The surface that the binder covered on acetaldehyde dehydrogenase from Alphaproteobacteria was built largely from loops. It offered a stretch rich in glycine and serine, a hydrophobic patch of phenylalanine and methionine, and a tyrosine-bearing segment with backbone available for hydrogen bonding.

Target sequence: MSPDLLPARVIATEAARKLLAEIKAEHGPVIFVQSGGCCDGSSPMCFKDGDYLIGSRDVRLGEVDGTPVWISESLYEIWKHSQMILDAAPGHGAGFSLDTGRGMCFLSKARVFSDAEWQALEA

Starting minibinder, 86 residues: HPPPPLRYILEVFLDPEVEVDVEELKRRNPNIVDIRLDPKPLHLIAYIMIRVDSEEEAERVKDSIVAYLSQLSDLSEDNVRLPQVR

Computed backbone of the complex, before any changes:
């Protein structure tokens, strides 16, 4: 498998990139942190860069338009076989995330990597 | 001047049908600054911001809150996180 053909671990819809751009324009640089639990039981949280302290047990899953996406080691074991698709939809937001109360909020969808994709990422 | 307090967000993943008495939880735990509940199909997620003077105090407050919530829902280490925030 050519390195140029490796699938991204994180991608984003146009709706998510639009919401992210709006939040960055208002607050400056941000990060995403995928909260715990399974895919439908957790939400990506958006914090101003520096306001959520990233620890040694956090994994950088990837990035969207220069914004890093972090996930815990334990949650990574659940997510590592799936592509995270950052999306946005009408909703209130999650916890103390910057998208809360805006009318639109981030959500994470998962697509299981094909066997070929996973073998390429594993190498 | 005194050192600034530390803040943590306690994340607890509860069974989806659990009802949390937010006012009682705040009354029992004066370190709680705010509680936000996020009902999801498979979990009720509680985000609990606490203010403490040390990491050791954060762990004790977490243990107290978790002990209370464990009466309402089965909890394990995989259901509880305590990230620090500014």
């Amino acid at each position: 498998m050519s390195p140029d053909l490796l699938p991204a671990r994180v991608i984003a819809t146009e709706a998510a990139r639009k919401l992210l751009a709006e939040i960055k324009a208002e607050h400056g640089p941000v990060i995403f942190v995928q909260s715990g639990g399974c895919c439908d039981g957790s939400s990506p949280m958006c914090f101003k860069d520096g306001d959520y302290l990233i620890g040694s047990r956090d994994v950088r899953l990837g990035e969207v338009d220069g914004t890093p996406v972090w996930i815990s080691e334990s949650l990574y074991e659940i997510w590592k076989h799936s592509q995270m698709i950052l999306d946005a939809a009408p909703g209130h937001g999650a916890g103390f995330s910057l998208d809360t109360g805006r009318g639109m909020c981030f959500l994470s969808k998962a697509r299981v990597f094909s066997d070929a994709e996973w073998q390429a990422l594993e190498a | 001047h005194p050192p600034p307090p530390l803040r943590y967000i306690l994340e607890v993943f509860l069974d989806p049908e659990v009802e949390v008495d937010v006012e009682e939880l705040k009354r029992r735990n004066p370190n709680i600054v705010d509680i936000r509940l996020d009902p999801k199909p498979l979990h009720l997620i509680a985000y609990i911001m606490i203010r403490v003077d040390s990491e050791e105090e954060a762990e004790r407050v977490k243990d107290s809150i978790v002990a209370y919530l464990s009466q309402l829902s089965d909890l394990s280490e995989d259901n509880v996180r305590l990230p620090q925030v500014r």

At the start, the binder's strands placed Ile9, Asp34, Arg36, Tyr47 and Met49 around target Phe96. Binder Phe13 lay against target Gly36 and Gly37, while the binder's last four residues ran along target Asp51, Tyr52 and Leu53. All structures and binding outcomes here were computed, and none was measured.

## Step 1: V85A

The V85A variant was predicted to bind less strongly than the starting design. Val85, in the binder's tail, had rested against target Tyr52, whereas alanine only grazed that residue and its neighbours. Removing two methyl groups probably left the ring less well covered. Binder Arg86 gained a hydrogen bond to the backbone of target Gly50, but the starting design remained the running best.

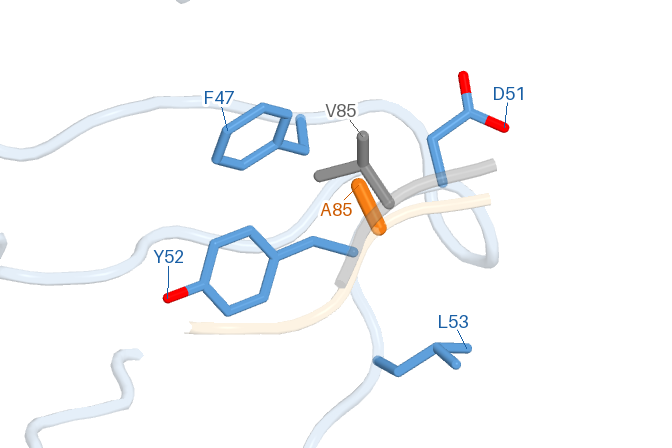
V85A beside target Phe47, Asp51, Tyr52 and Leu53, with the old side chain in gray, the new one in orange and target residues in blue. Throughout, dashed lines are the polar contacts of just the one model drawn; the text follows the consensus of the predictions, so the two can differ.

## Step 2: Y47I

The Y47I variant was one to drop, with weaker predicted binding. On the binder's third strand, Tyr47 had reached target Met45, Gly95 and Phe96. Isoleucine kept the last two but lost Met45, suggesting that a hydrophobic side chain also needed the reach of a ring to span this patch.

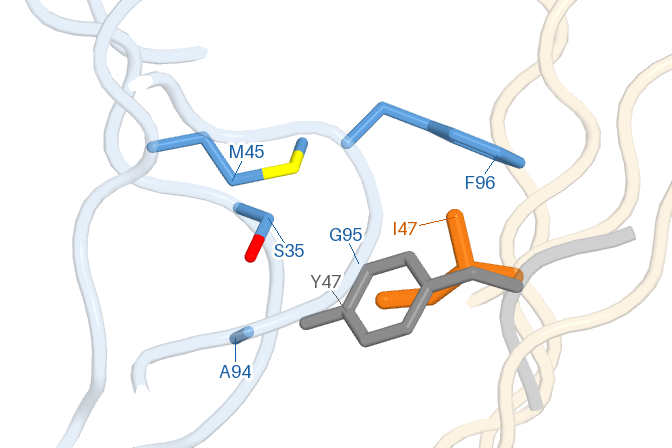
Y47I with target Ser35, Met45, Ala94, Gly95 and Phe96.

## Step 3: M49F

The outcome of M49F was a loss in modelled binding. Met49, on the binder's third strand, had contacted target Phe96, and phenylalanine added Met45, Ala94 and Gly95. However, the binder shifted: its Asp34 left target Phe96, and its Arg36 lost the hydrogen bond to target Gly95. The rigid ring may have disturbed a fit that flexible methionine allowed, so Met49 stayed.

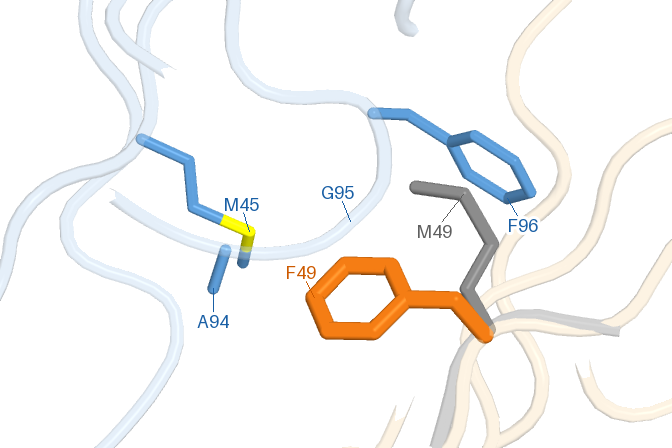
M49F near target Met45, Ala94, Gly95 and Phe96, with the old binder laid onto the new pose.

## Step 4: Y47G

The predicted effect of Y47G on binding was detrimental. Without a side chain, this binder position lost target Met45 and Gly95 and hardly reached Phe96. The binder moved and found other contacts at target Gly93 and Ala94, apparently too little to replace the ring. Glycine also tends to destabilize strands. Tyrosine was retained.

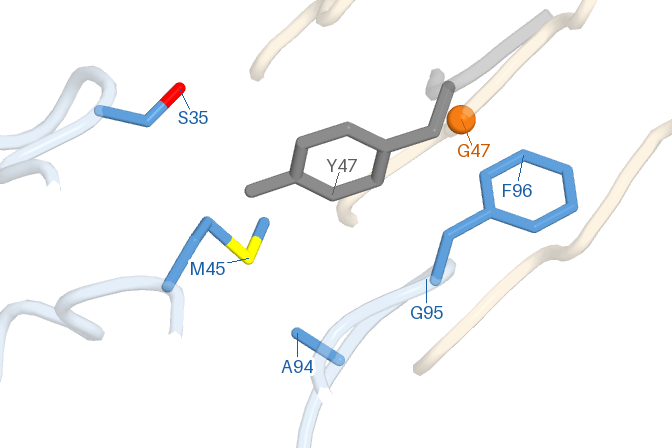
Y47G with target Ser35, Met45, Ala94, Gly95 and Phe96.

## Step 5: H43E

H43E improved predicted binding to the target. His43, on the binder's third strand, had only brushed target Cys38 and Gly41, while glutamate formed a hydrogen bond to the backbone of Gly37. Glycine-rich loops leave their amide groups accessible, which plausibly suited a carboxylate. Binder Arg86 also picked up a bond to the backbone of target Gly50, and this variant became the running best.

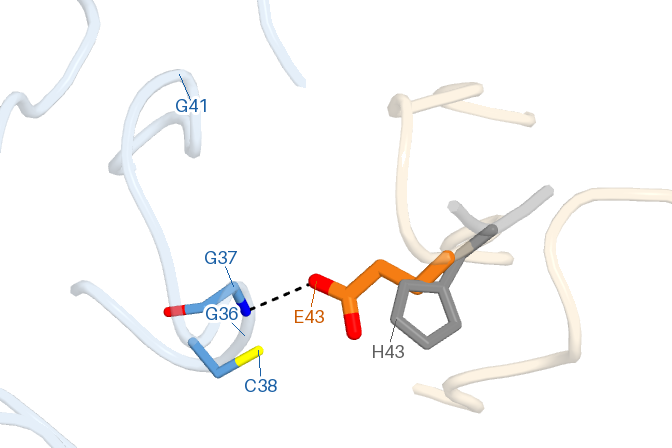
H43E beside target Gly36, Gly37, Cys38 and Gly41.

## Step 6: F13Q and N79L

Against the running best, F13Q with N79L lost heavily on predicted binding. Phe13, on the binder's first strand, had lain against target Gly36, while Asn79 sat in a binder loop without a consistent target contact. The variant could not be placed reliably on the target, so there were no new contacts to interpret and neither change could be singled out. The pair was discarded.

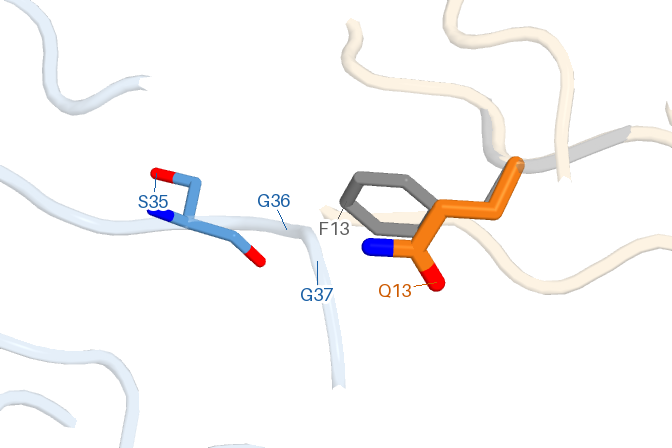
F13Q near target Ser35, Gly36 and Gly37, with the variant laid onto the earlier design's pose.

## Step 7: E43V and R81L

The variant carrying E43V and R81L was expected to bind less strongly than the running best. Valine could not make binder Glu43's hydrogen bond to target Gly37. On the binder's fourth strand, Arg81 had bonded to target Tyr52, formed a salt bridge with Asp58 and leaned on Ser72, whereas leucine merely skimmed Ser35. Both changes removed polar interactions, so either could have contributed, and neither was kept.

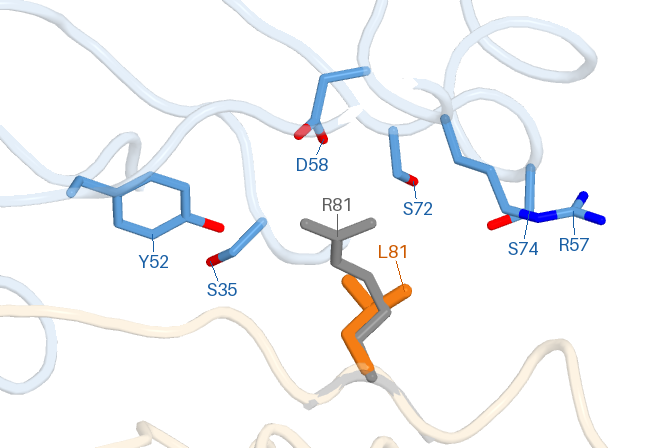
R81L among target Ser35, Tyr52, Arg57, Asp58, Ser72 and Ser74.

## Step 8: D38T

The D38T variant brought no real gain or loss in predicted binding. Asp38, on the binder's second strand, had made only glancing contact with target Ser43 and Ala94. Threonine settled against Ala94 and hydrogen-bonded to the backbone of Gly95. The contacts did not explain why this closer fit earned nothing, and Asp38 stayed.

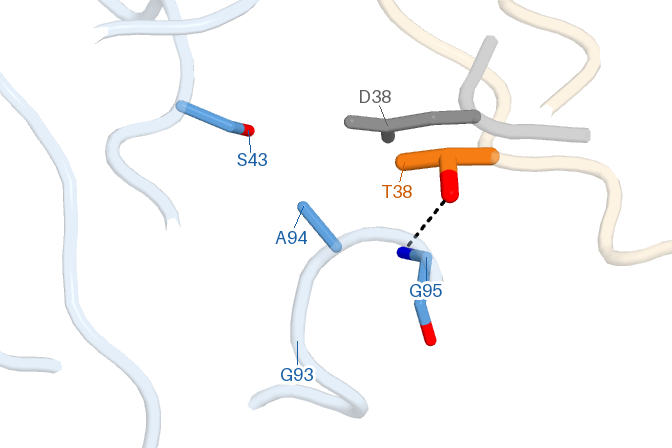
D38T with target Ser43, Gly93, Ala94 and Gly95.

## Step 9: R36I and R86Q

The outcome of R36I with R86Q was a large loss in computed binding, and no dependable bound arrangement emerged. Arg36, on the binder's second strand, had covered target Gly95 and Phe96 and bonded to the Gly95 backbone. In the binder's tail, Arg86 had bonded to the backbones of target Gly50 and Asp51 and rested on Leu53. Losing long hydrogen-bond donors at two separate sites may have loosened the whole interface, though their shares were unknown. Both arginines stayed.

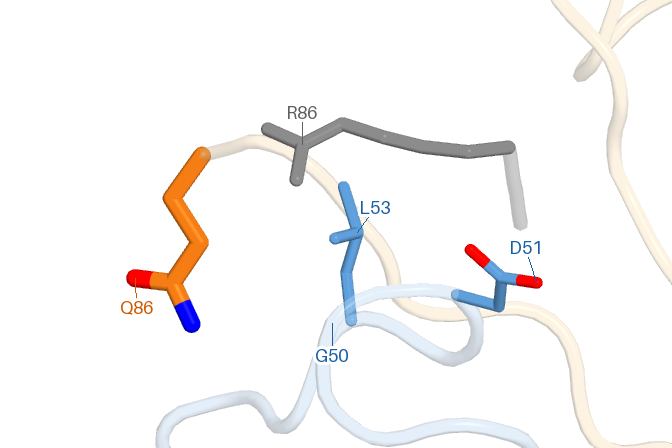
R86Q near target Gly50, Asp51 and Leu53, with the variant laid onto the earlier design's pose.

## Step 10: E43N and V85A

The effect of E43N with V85A on predicted binding was strongly detrimental. Asparagine, shorter than glutamate and uncharged, lost the bond to target Gly37, and alanine again gave up close packing against target Tyr52. Binder Glu11 also lost a hydrogen bond to target Ser35. V85A alone had cost less in step 1, hinting that E43N added to the damage, although the parent designs differed. Neither change went forward.

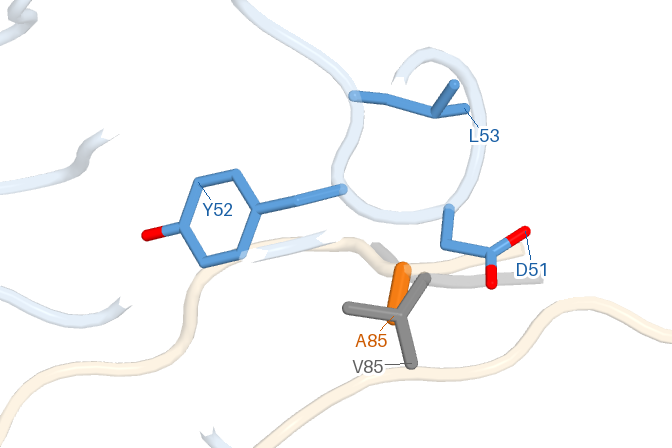
V85A beside target Asp51, Tyr52 and Leu53.

## Step 11: F13Q

F13Q on its own strengthened modelled binding. Glutamine kept the binder's contact with target Gly36 and added a hydrogen bond to its backbone, which a phenyl ring cannot offer. An amide seemed a better match for this polar loop. The result also pointed to N79L, alone or in combination, as the trouble in step 6. The running best now carried H43E and F13Q.

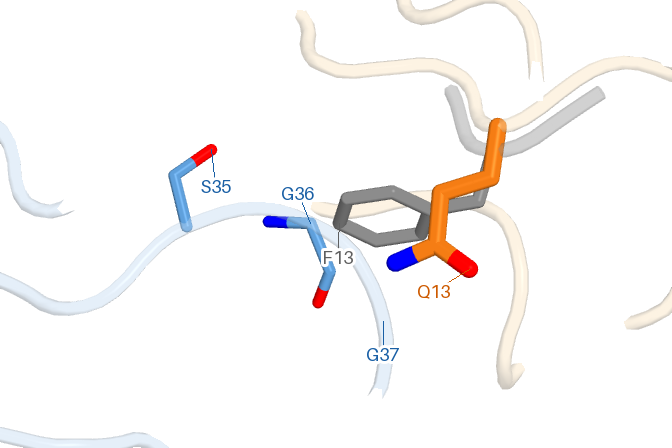
F13Q with target Ser35, Gly36 and Gly37.

## Step 12: Q13K and P83V

Against the running best, Q13K with P83V lost on predicted binding and was set aside. Lysine scarcely reached target Gly36 and lacked glutamine's hydrogen bond, while valine on the binder's fourth strand met target Tyr52 as proline had. Binder Tyr47 lost a bond to target Ser35, and binder Glu11 gained one to Tyr52. The contacts made Q13K the likelier cause, but it was not tested alone.

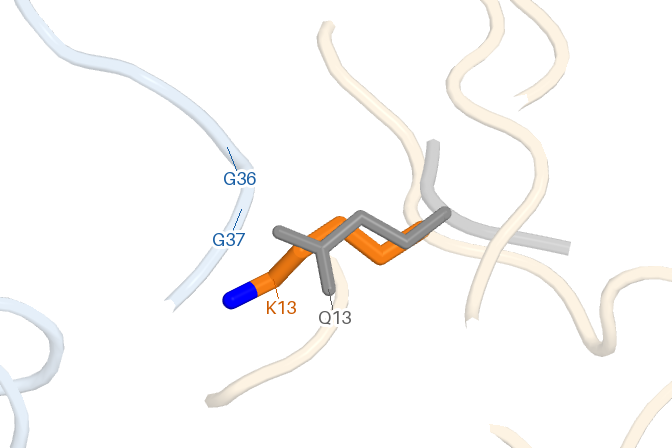
Q13K beside target Gly36 and Gly37.

## Step 13: R81Y

The R81Y variant was computed to bind more weakly than the running best, in which binder Arg81 hydrogen-bonded to the backbone of target Gly36. Tyrosine exchanged that bond for packing against target Ser72. Arginine's partners had varied between designs, so its advantage may have been a flexible, charged arm able to reach several acceptors. It was retained.

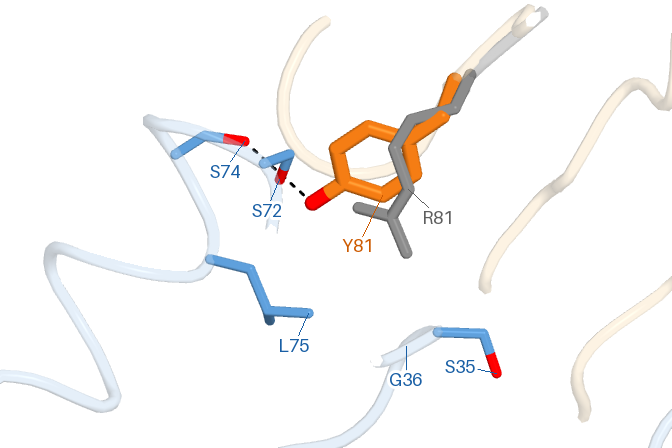
R81Y among target Ser35, Gly36, Ser72, Ser74 and Leu75.

## Step 14: R36H

The R36H variant was dropped for poorer predicted binding. Like binder Arg36, histidine lay against target Gly95 and Phe96 and bonded to the Gly95 backbone, so the contacts did not account for the loss. Arginine's length or positive charge may have mattered.

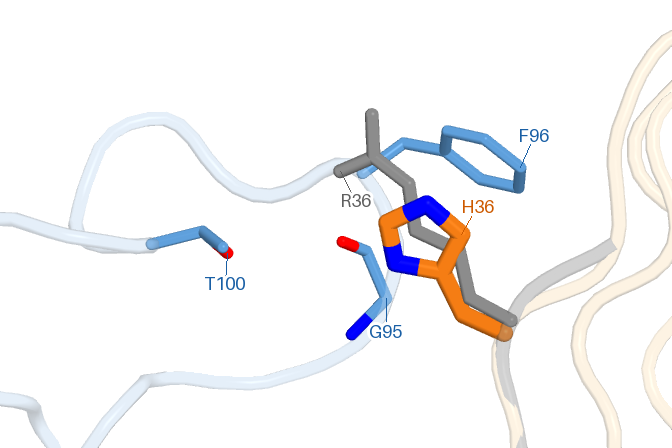
R36H with target Gly95, Phe96 and Thr100.

## Step 15: I45Q

The outcome of I45Q was essentially no change in expected binding. Either side chain at this position on the binder's third strand sat against target Gly36. Around it, binder Glu11 gained a bond to target Tyr52, binder Gln13 lost its hold on Gly36, and binder Tyr47 lost its bond to target Ser35. The polar network could apparently rearrange at little cost, a caution against crediting any single bond. Ile45 stayed.

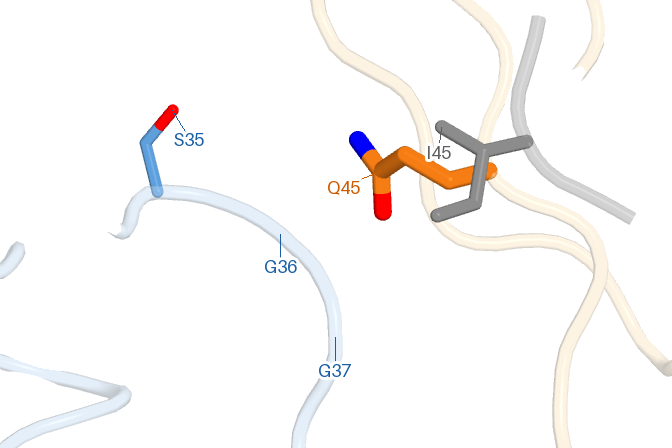
I45Q beside target Ser35, Gly36 and Gly37.

## Step 16: E43F

The modelled effect of E43F on binding was unfavorable. Binder Glu43 had touched target Gly36 and bonded to the Gly37 backbone, whereas phenylalanine offered only packing against Gly37 and Ser42. Binder Gln13 also switched from Gly36 to Gly37. As with histidine, valine and asparagine, the result was consistent with this site preferring a long carboxylate, and glutamate was kept.

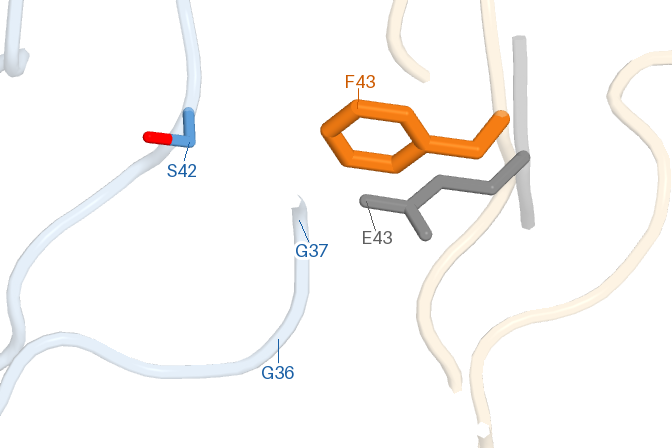
E43F with target Gly36, Gly37 and Ser42.

## Step 17: K40R and P83A

K40R with P83A improved predicted binding, and both were carried forward. Lys40, on the binder's second strand, had hydrogen-bonded to target Ser43, while arginine only brushed that loop and Ala94. Binder Ala83 preserved proline's contact with target Tyr52. Neither local picture explained the gain, but binder Arg81 acquired a bond to the backbone of target Gln34. Removing proline might have relaxed the fourth strand, although neither change was isolated.

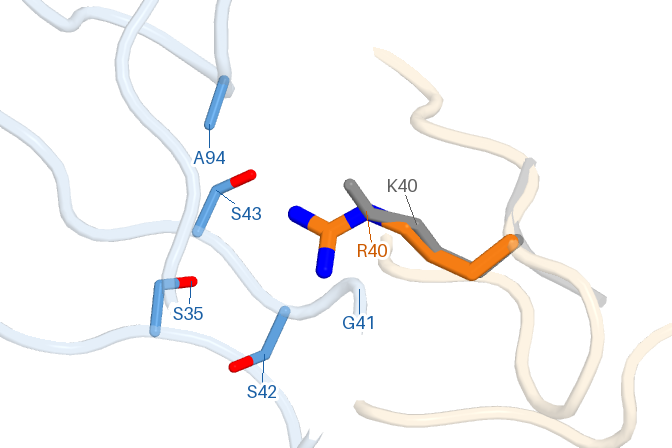
K40R among target Ser35, Gly41, Ser42, Ser43 and Ala94.

## What the predictions favored

The best design came from step 17. It combined F13Q, K40R, H43E and P83A, had a confidently modelled interface, and was predicted to bind far better than the start.

Final sequence: HPPPPLRYILEVQLDPEVEVDVEELKRRNPNIVDIRLDPRPLELIAYIMIRVDSEEEAERVKDSIVAYLSQLSDLSEDNVRLAQVR

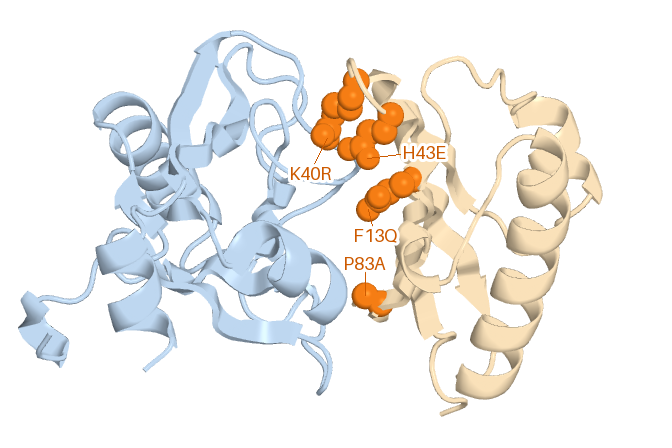
The whole final complex, with the target in pale blue, the binder in pale orange and side chains differing from the start as orange spheres.

Around target Phe96, the predictions favored close packing from binder Ile9, Asp34, Arg36, Tyr47 and Met49. Position 47 did best with a ring that reached target Met45, position 49 with flexible methionine, and position 36 with arginine bonded to the target's Gly95 backbone.

Along target Gln34 to Gly37, they favored long polar side chains able to hydrogen-bond to backbone: binder Glu11, Gln13, Glu43 and Arg81. Nearby, binder position 45 accepted isoleucine or glutamine. At target Asp51 to Leu53, the favored arrangement paired backbone with backbone through binder Gln84 and Arg86, while binder Ala83 and Val85 covered target Tyr52.

The changes to avoid, by these predictions, were shrinking binder Tyr47 or Val85, putting a bulky ring at 43, 49 or 81, and replacing Arg36, with leucine at 79 also suspect. Extra contact alone did not ensure better predicted binding, and the clearest gains came from offering polar partners to the target's glycine-rich loop while preserving the hydrophobic fit beside it.